# Fitting a minibinder to a GNAT family acetyltransferase

How does a small protein cover a surface that is partly oily and partly charged? This site on a GNAT family N-acetyltransferase from Micromonosporaceae mixes aromatic, aliphatic and charged side chains across helices, strands and loops. Burying the nonpolar groups is favorable, but any polar group taken out of water needs a new partner.

The structures and binding effects described here all come from computation, and none is measured.

Target sequence: MEPPEMINVGDVVLKRWEPAWADHATMAVRELLPELKPFLPWATDAYDVEASRAFIEMSIANWDNGTAFNYGIFTGAGDFAGGIGLMTRMGPGVLEIGYWMRTAFTGRGYMTTAVEALTRVALTLPGIERVAIRHDVANAASAAVAAKAGFVEAGRVQSEPEAPGETGTEIISERRATQGF

Starting binder, 70 residues: SSRREELLERFLNFMLAPMIFGFDSSGRAAAGNAVDFFFDKFNPDDDDDDDEELRRLFRRLALRLLRRRR

A model of the two together, with the target as the first chain:
């Protein structure tokens, strides 16, 4: 069973990527390039629609395979604000949420709204008992989103640090199907 | 420039979208899937010249790109 292709909630819309949005995806990447270039000096304005088409095809294939369900986060005005998705890597009965927000759109409640809405949807899916968020203990922004969205710490795991500033201790926060909204 | 350099440039551009939009990218399997998909789409007139080294390089590069978090 798969989640809805569009989730409209409050001031945001979560949209599965579709072939018809290749031009929008291309524009969104190009608008983000100034934010990315300090970390990706090889990135150029040569990004083209064919790269966007390839991503959309890959995203649809992963969606149809049930391995991941990727959405763009859009404001009511149509601005691309970030990304959010469901992953199946924690095994049966569990969907993990991954997310990020463009810096310009932080602090407005958009991510908390998106996470809560996607969590509610995920918990209606057959066989799903809980939704999880995993983040390094040093990631205060992700911890705040999880807490505001009603997630409760359920455990900690050690992992290899993957990014600067990570400690290697990850918090697993969960929301369960028996928990109310 | 060479065909290998052109392929690398296309690969890096291809990876921008998964880095920005994708969440299936948290591990080695996700990196391998992205590389396999890339070669299927962007190297169609070639049996990849049996360039196993290039695929391994792109898998390592994809893994590093997809693990960077902001």

The starting binder has no reliably predicted position on the target. Each trial makes one or two swaps in the parent, meaning the best design so far, and is judged against it.

## Trial 1: I20L and K41M

Frankly, are I20L and K41M bad news for binding?

Result: Yes, predicted binding suffers. The swaps shift a side-chain branch in the binder's helix 1 and remove a positive charge from helix 2. Neither parent nor variant can be placed with confidence, so contacts cannot explain the decline. The parent stays.

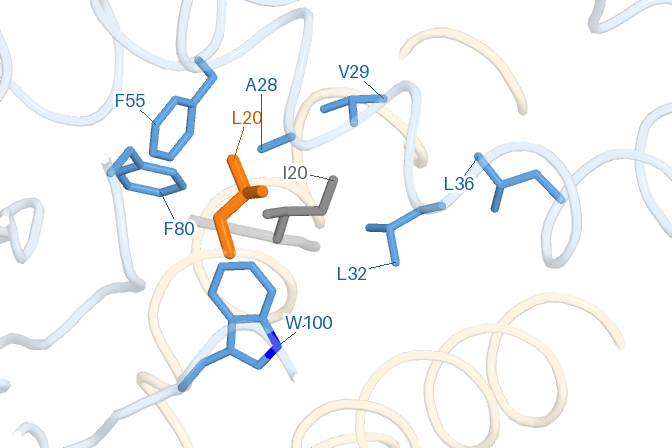
I20L, with the old side chain in gray, the new one in orange and target residues, including Val29, Leu32 and Phe80, in blue. In every panel, a dashed line is a polar contact in that particular model; the text follows the consensus of the predictions, so the two can differ.

## Trial 2: L16K

Is the L16K variant expected to keep, gain or lose binding?

Result: It is likely to lose binding. A nonpolar leucine in helix 1 becomes a charged lysine, but without a dependable pose for either design, the cause is unknown. The swap is dropped.

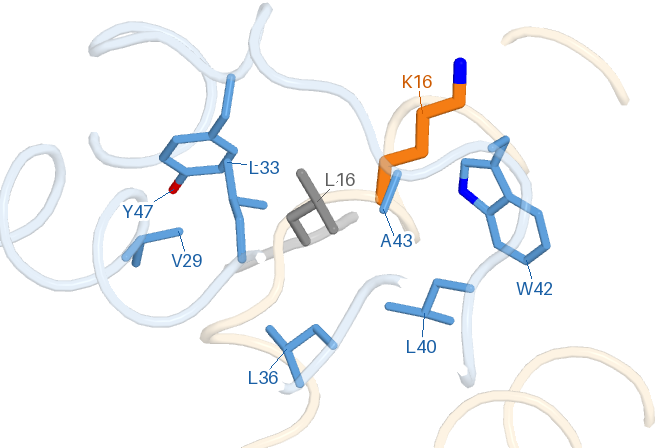
L16K, shown with target Leu33, Leu36, Leu40 and Tyr47.

## Trial 3: R10Y and A17F

Are R10Y and A17F neutral as far as binding goes?

Result: No, the pair is predicted to be detrimental. Both put aromatic rings on helix 1, replacing a charge and a methyl group. The binder still finds no settled position, leaving no contacts to interpret, and the starting design remains the parent.

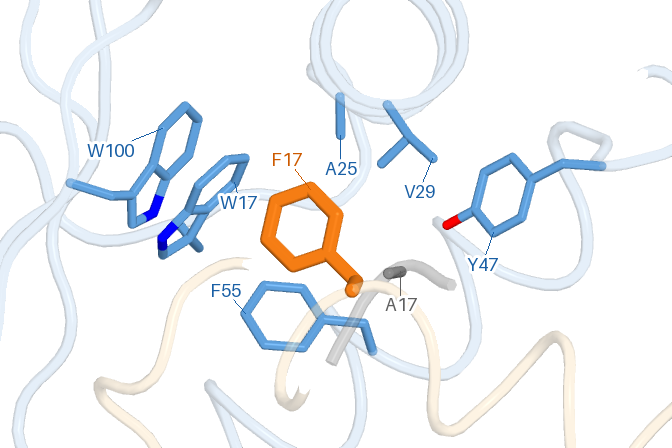
A17F, shown with target Val29, Tyr47 and Phe55.

## Trial 4: K41Y and R69F

Are K41Y and R69F expected to increase affinity?

Result: Yes, a large increase is expected. The binder now takes a defined pose. Its Tyr41, in helix 2, hydrogen-bonds to target Glu50 and rests against Ala54, while its Phe69, in helix 3, meets target Leu36 and Trp100.

Trading flexible, charged chains for rings plausibly anchors the binder on separate patches, though neither swap can take the credit alone. Both are carried forward.

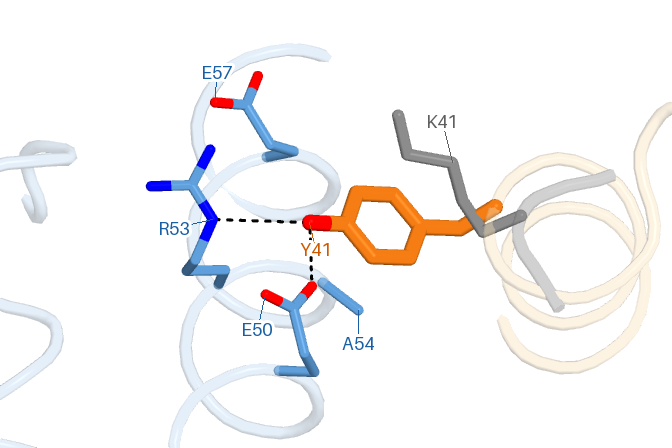
K41Y beside target Glu50, Arg53, Ala54 and Glu57.

## Trial 5: A34G and F42N

Where does the variant with A34G and F42N land relative to the parent?

Result: Far below it in predicted binding. In the parent's helix 2, Ala34 touches target Met58, and Phe42 lies against target Glu50 and Ala54. The variant loses its reliable pose. Glycine may loosen the helix, and asparagine offers little nonpolar surface, so either could be responsible. Neither is kept.

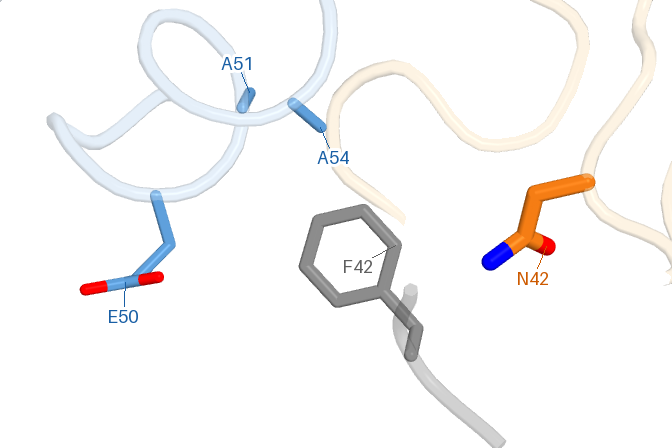
F42N, laid onto the parent's pose, with target Glu50, Ala51 and Ala54.

## Trial 6: D24W and Y41W

Do D24W and Y41W spell trouble for binding?

Result: Yes, modelled binding suffers. The binder's loop residue Asp24 only grazes target Met87 and Tyr99, whereas tryptophan there reaches target Phe55, Met58, Ser59 and Asn62. Binder Trp41 keeps the hydrogen bond to target Glu50 and spreads onto Arg53 and Glu57.

Elsewhere, binder Phe69 gains target Leu40, and binder Leu16 loses target Ala43. The mostly broader contacts do not explain the decline. The parent stays.

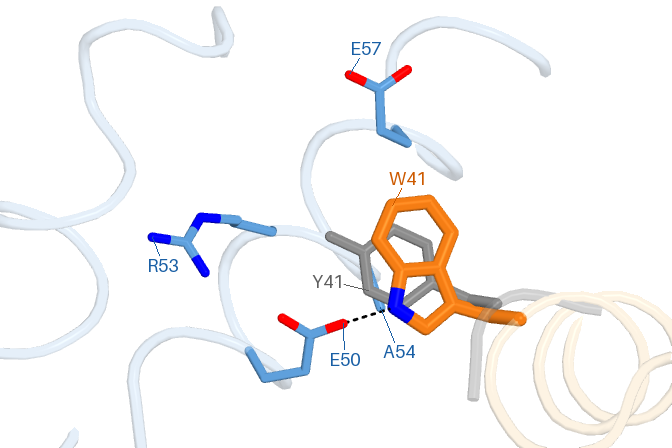
Y41W beside target Glu50, Arg53, Ala54 and Glu57.

## Trial 7: F21Q

Should we expect F21Q to keep, gain or lose binding?

Result: It is likely to lose a great deal. Binder Phe21, at the end of helix 1, sits in a pocket lined by target Trp17, Ala25, Ala28, Val29, Phe55 and Phe80. With glutamine there, no trustworthy pose remains, probably because a polar amide gives up water for little return among these side chains. Phe21 is retained.

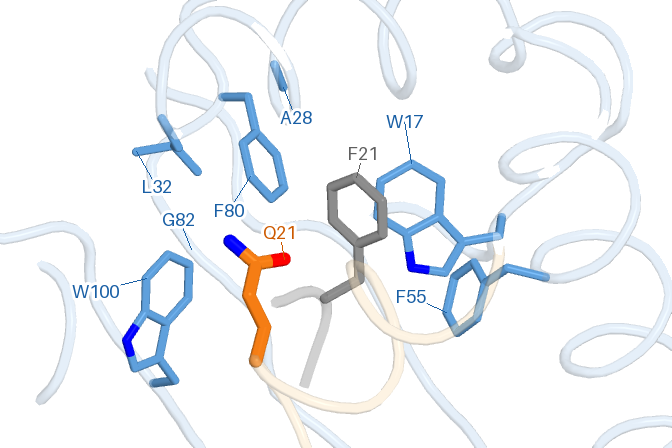
F21Q, laid onto the parent's pose, with target Trp17, Phe55, Phe80 and Trp100.

## Trial 8: F14S and F21M

Is the combination of F14S and F21M neutral for binding?

Result: No, it is computed to be detrimental. In helix 1, Phe14 covers target Ala54 and Met58, while serine merely brushes target Ala51. Binder Met21 stays in the pocket and reaches target Trp100, but misses Ala28 and Val29.

Binder Phe38 gains contact with target Ala54, Phe55 and Met58, apparently too little to compensate. The cost of each lost ring cannot be separated, and both swaps are dropped.

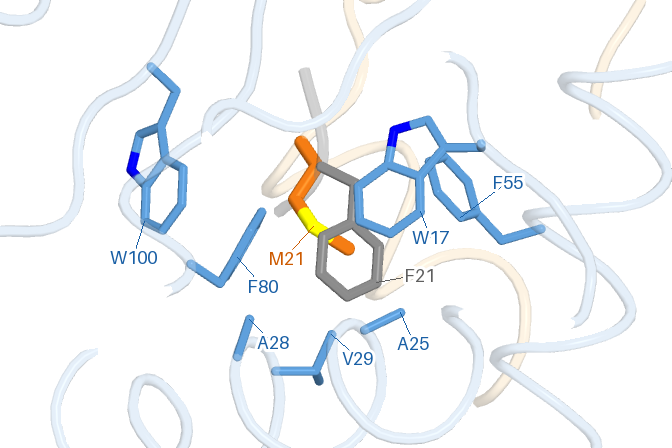
F21M among target Trp17, Ala25, Phe55, Phe80 and Trp100.

## Trial 9: P18V and F23A

Are P18V and F23A expected to raise affinity?

Result: Yes, an increase is expected. In helix 1, Val18 touches target Phe55 and Met58 more lightly than proline does. In the following loop, Phe23 only skims target Asn70, whereas Ala23 hydrogen-bonds to it through its own backbone and nestles against target Ile84, Gly85 and Gly98. Binder Tyr41 also gains target Glu57, while binder Leu16 loses target Ala43.

Removing proline may relax the helix, and alanine may help the loop settle on the target's strands, but their shares are unresolved. Both are carried forward.

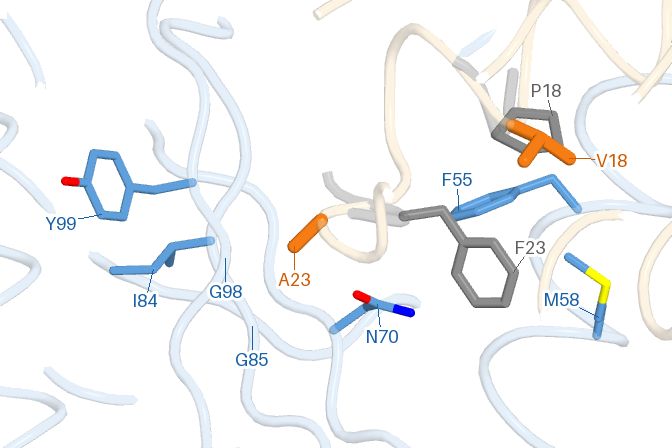
F23A and P18V with target Phe55, Met58, Asn70, Ile84 and Gly98.

## Trial 10: F69Y

Where does F69Y land relative to the parent?

Result: About on par in predicted binding. Either ring at this helix 3 position leans on target Trp100, and the added hydroxyl finds no evident partner. The shared ring seems to supply the contact. The parent keeps Phe69.

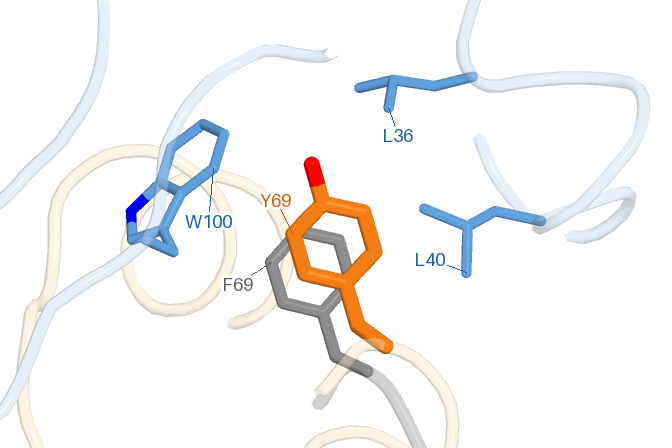
F69Y with target Leu36, Leu40 and Trp100.

## Trial 11: A17Y and I20R

Put bluntly, are A17Y and I20R bad news for binding?

Result: Yes, predicted binding suffers badly. In helix 1, Ala17 fits against target Tyr47 and Phe55, while tyrosine leaves Tyr47 and extends to target Ala25, Thr26, Val29, Ala51 and Ser52. Binder Ile20 contacts target Val29, Leu32, Leu36 and Phe80, of which arginine keeps only Leu32, adding Trp100.

Crowding at position 17, a charge in oily surroundings at 20, or both may be to blame. A new salt bridge from binder Arg10 to target Asp48 does not rescue the variant, which is discarded.

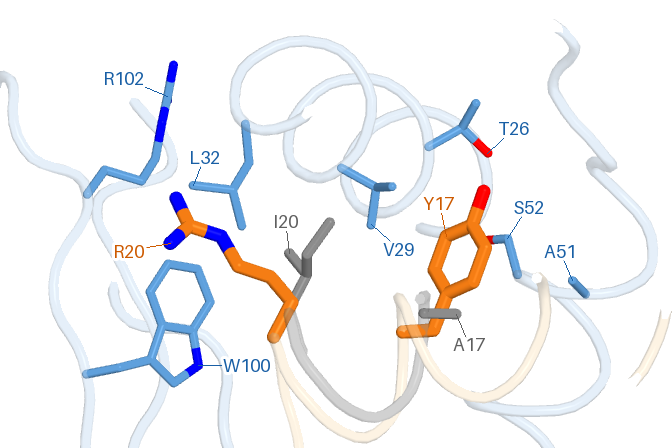
A17Y and I20R with target Thr26, Val29, Leu32, Ser52 and Trp100.

## Trial 12: N13R and A23F

Would the variant with N13R and A23F be expected to keep, gain or lose binding?

Result: It is likely to keep about the same binding. Position 13, in helix 1, touches target Tyr47 either way. Binder Phe23 preserves the backbone hydrogen bond to target Asn70 and covers more of the target, including Met87, Tyr99 and Trp100.

Target Glu50 gains a salt bridge with binder Arg10 but loses its hydrogen bond to binder Tyr41, and binder Ile20 leaves target Phe80. Gains and losses may cancel. Position 23 apparently has room for a ring in this setting, but the parent stays.

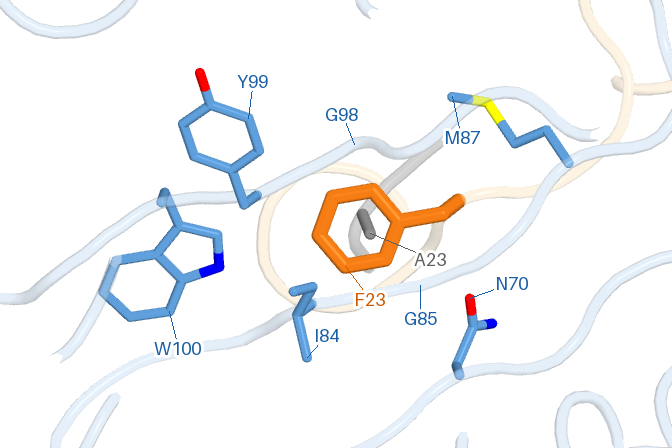
A23F with target Asn70, Ile84, Met87, Tyr99 and Trp100.

## Trial 13: L16K

On the present parent, is L16K neutral for binding?

Result: No, it is predicted to be beneficial. In helix 1, Leu16 touches target Val29 and Trp42. Lysine instead runs along target Leu33, Leu36, Leu40 and Tyr47 and hydrogen-bonds to the backbone of Thr44 and Ala46. Nearby, binder Met19 shifts from target Leu40 and Trp42 to Leu36, and binder Leu65 picks up Leu40.

Lysine's hydrocarbon stem seems to suit the nonpolar surface while its charged tip reaches loop carbonyls. The same swap fares worse in trial 2, suggesting that its value depends on the pose established by the intervening swaps. Lys16 is carried forward.

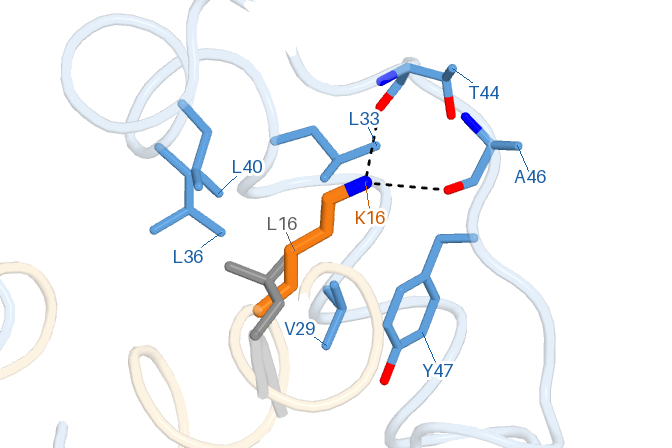
L16K with target Leu33, Leu36, Leu40, Thr44, Ala46 and Tyr47.

## Trial 14: G27H

Is G27H expected to increase affinity?

Result: Yes, an increase is expected. Gly27, at the start of helix 2, has no lasting contact with the target, whereas His27 hydrogen-bonds through its backbone to target Glu162. Binder Ser25 gains hydrogen bonds to target Arg89 and Glu96, and binder Arg67 bonds to the backbone of target Glu162. Binder Asp24 and Asn33 lose target Met87 and Asn62, respectively.

Since the new bond at position 27 uses the backbone, the benefit may come from restraining a flexible spot more than from histidine's ring. The swap is kept.

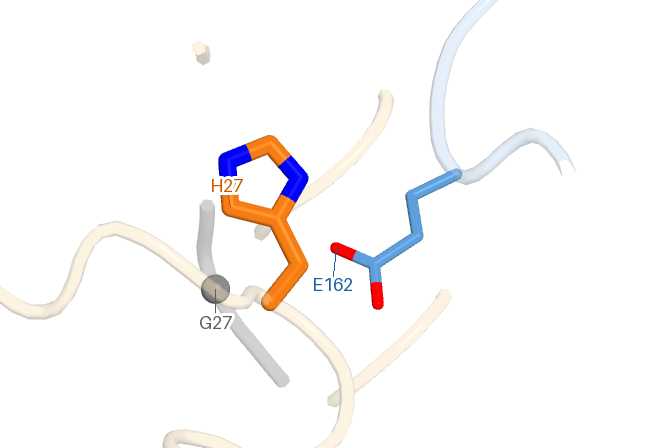
G27H with target Glu162.

## Trial 15: K16E

Where does K16E land relative to the parent?

Result: Far below it in predicted binding. Glutamate at this helix 1 position still touches target Leu40 and Tyr47, but loses Leu33, Leu36 and the hydrogen bonds to the Thr44 and Ala46 backbone. Among other shifts, binder Asn13 bonds to the backbone of target Ala46, and binder Arg10 loses its salt bridge with target Glu50.

The likely cause is that glutamate is shorter and cannot donate hydrogen bonds to carbonyls. Lys16 stays.

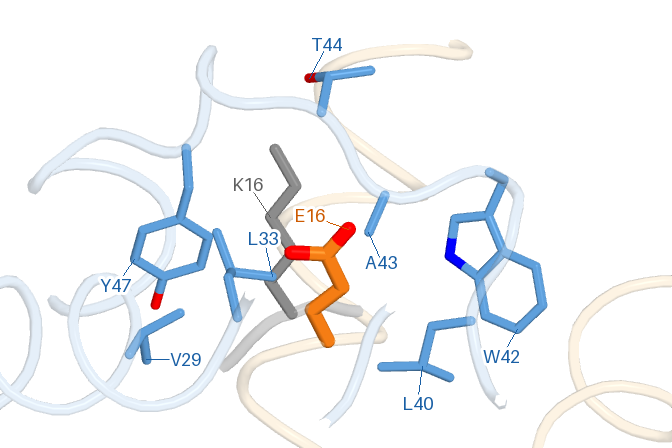
K16E with target Leu33, Leu40, Thr44 and Tyr47.

## Which design comes out best?

The design from trial 14 carries L16K, P18V, F23A, G27H, K41Y and R69F. It has a confidently modelled interface and is predicted to bind far better than the start.

Final sequence: SSRREELLERFLNFMKAVMIFGADSSHRAAAGNAVDFFFDYFNPDDDDDDDEELRRLFRRLALRLLRRFR

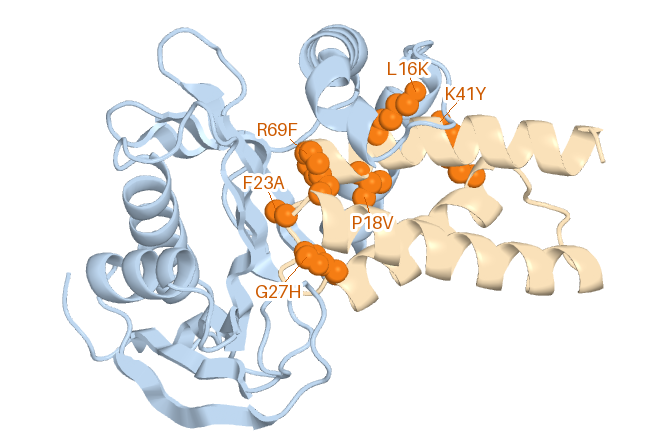
The whole final complex, with the target in pale blue, the binder in pale orange and side chains that differ from the start as orange spheres.

## What does this target want from a binder?

The predictions favor a nonpolar center on helix 1, with binder Phe21 in the pocket around target Trp17, Phe55 and Phe80, supported by binder Phe14, Ala17 and Ile20. Once the pose is established, they favor lysine at binder position 16, which can both cover leucines and donate hydrogen bonds to the target's backbone.

Around this center, the favored design sets binder Phe37, Tyr41 and Phe42 against the target helix bearing Ala54, and a ring at binder position 69 against target Trp100, where phenylalanine and tyrosine do about equally well. Binder residues 22 to 28 supply hydrogen bonds and salt bridges to the target's strands and charged loops.

The predictions argue against glutamine at binder position 21 and glutamate at 16. Less certainly, because these swaps come paired, they disfavor stripping the rings from 14 or 42, glycine at 34, bulky rings at 17, arginine at 20, and tryptophans at 24 and 41. Covering more of this target does not by itself improve predicted binding.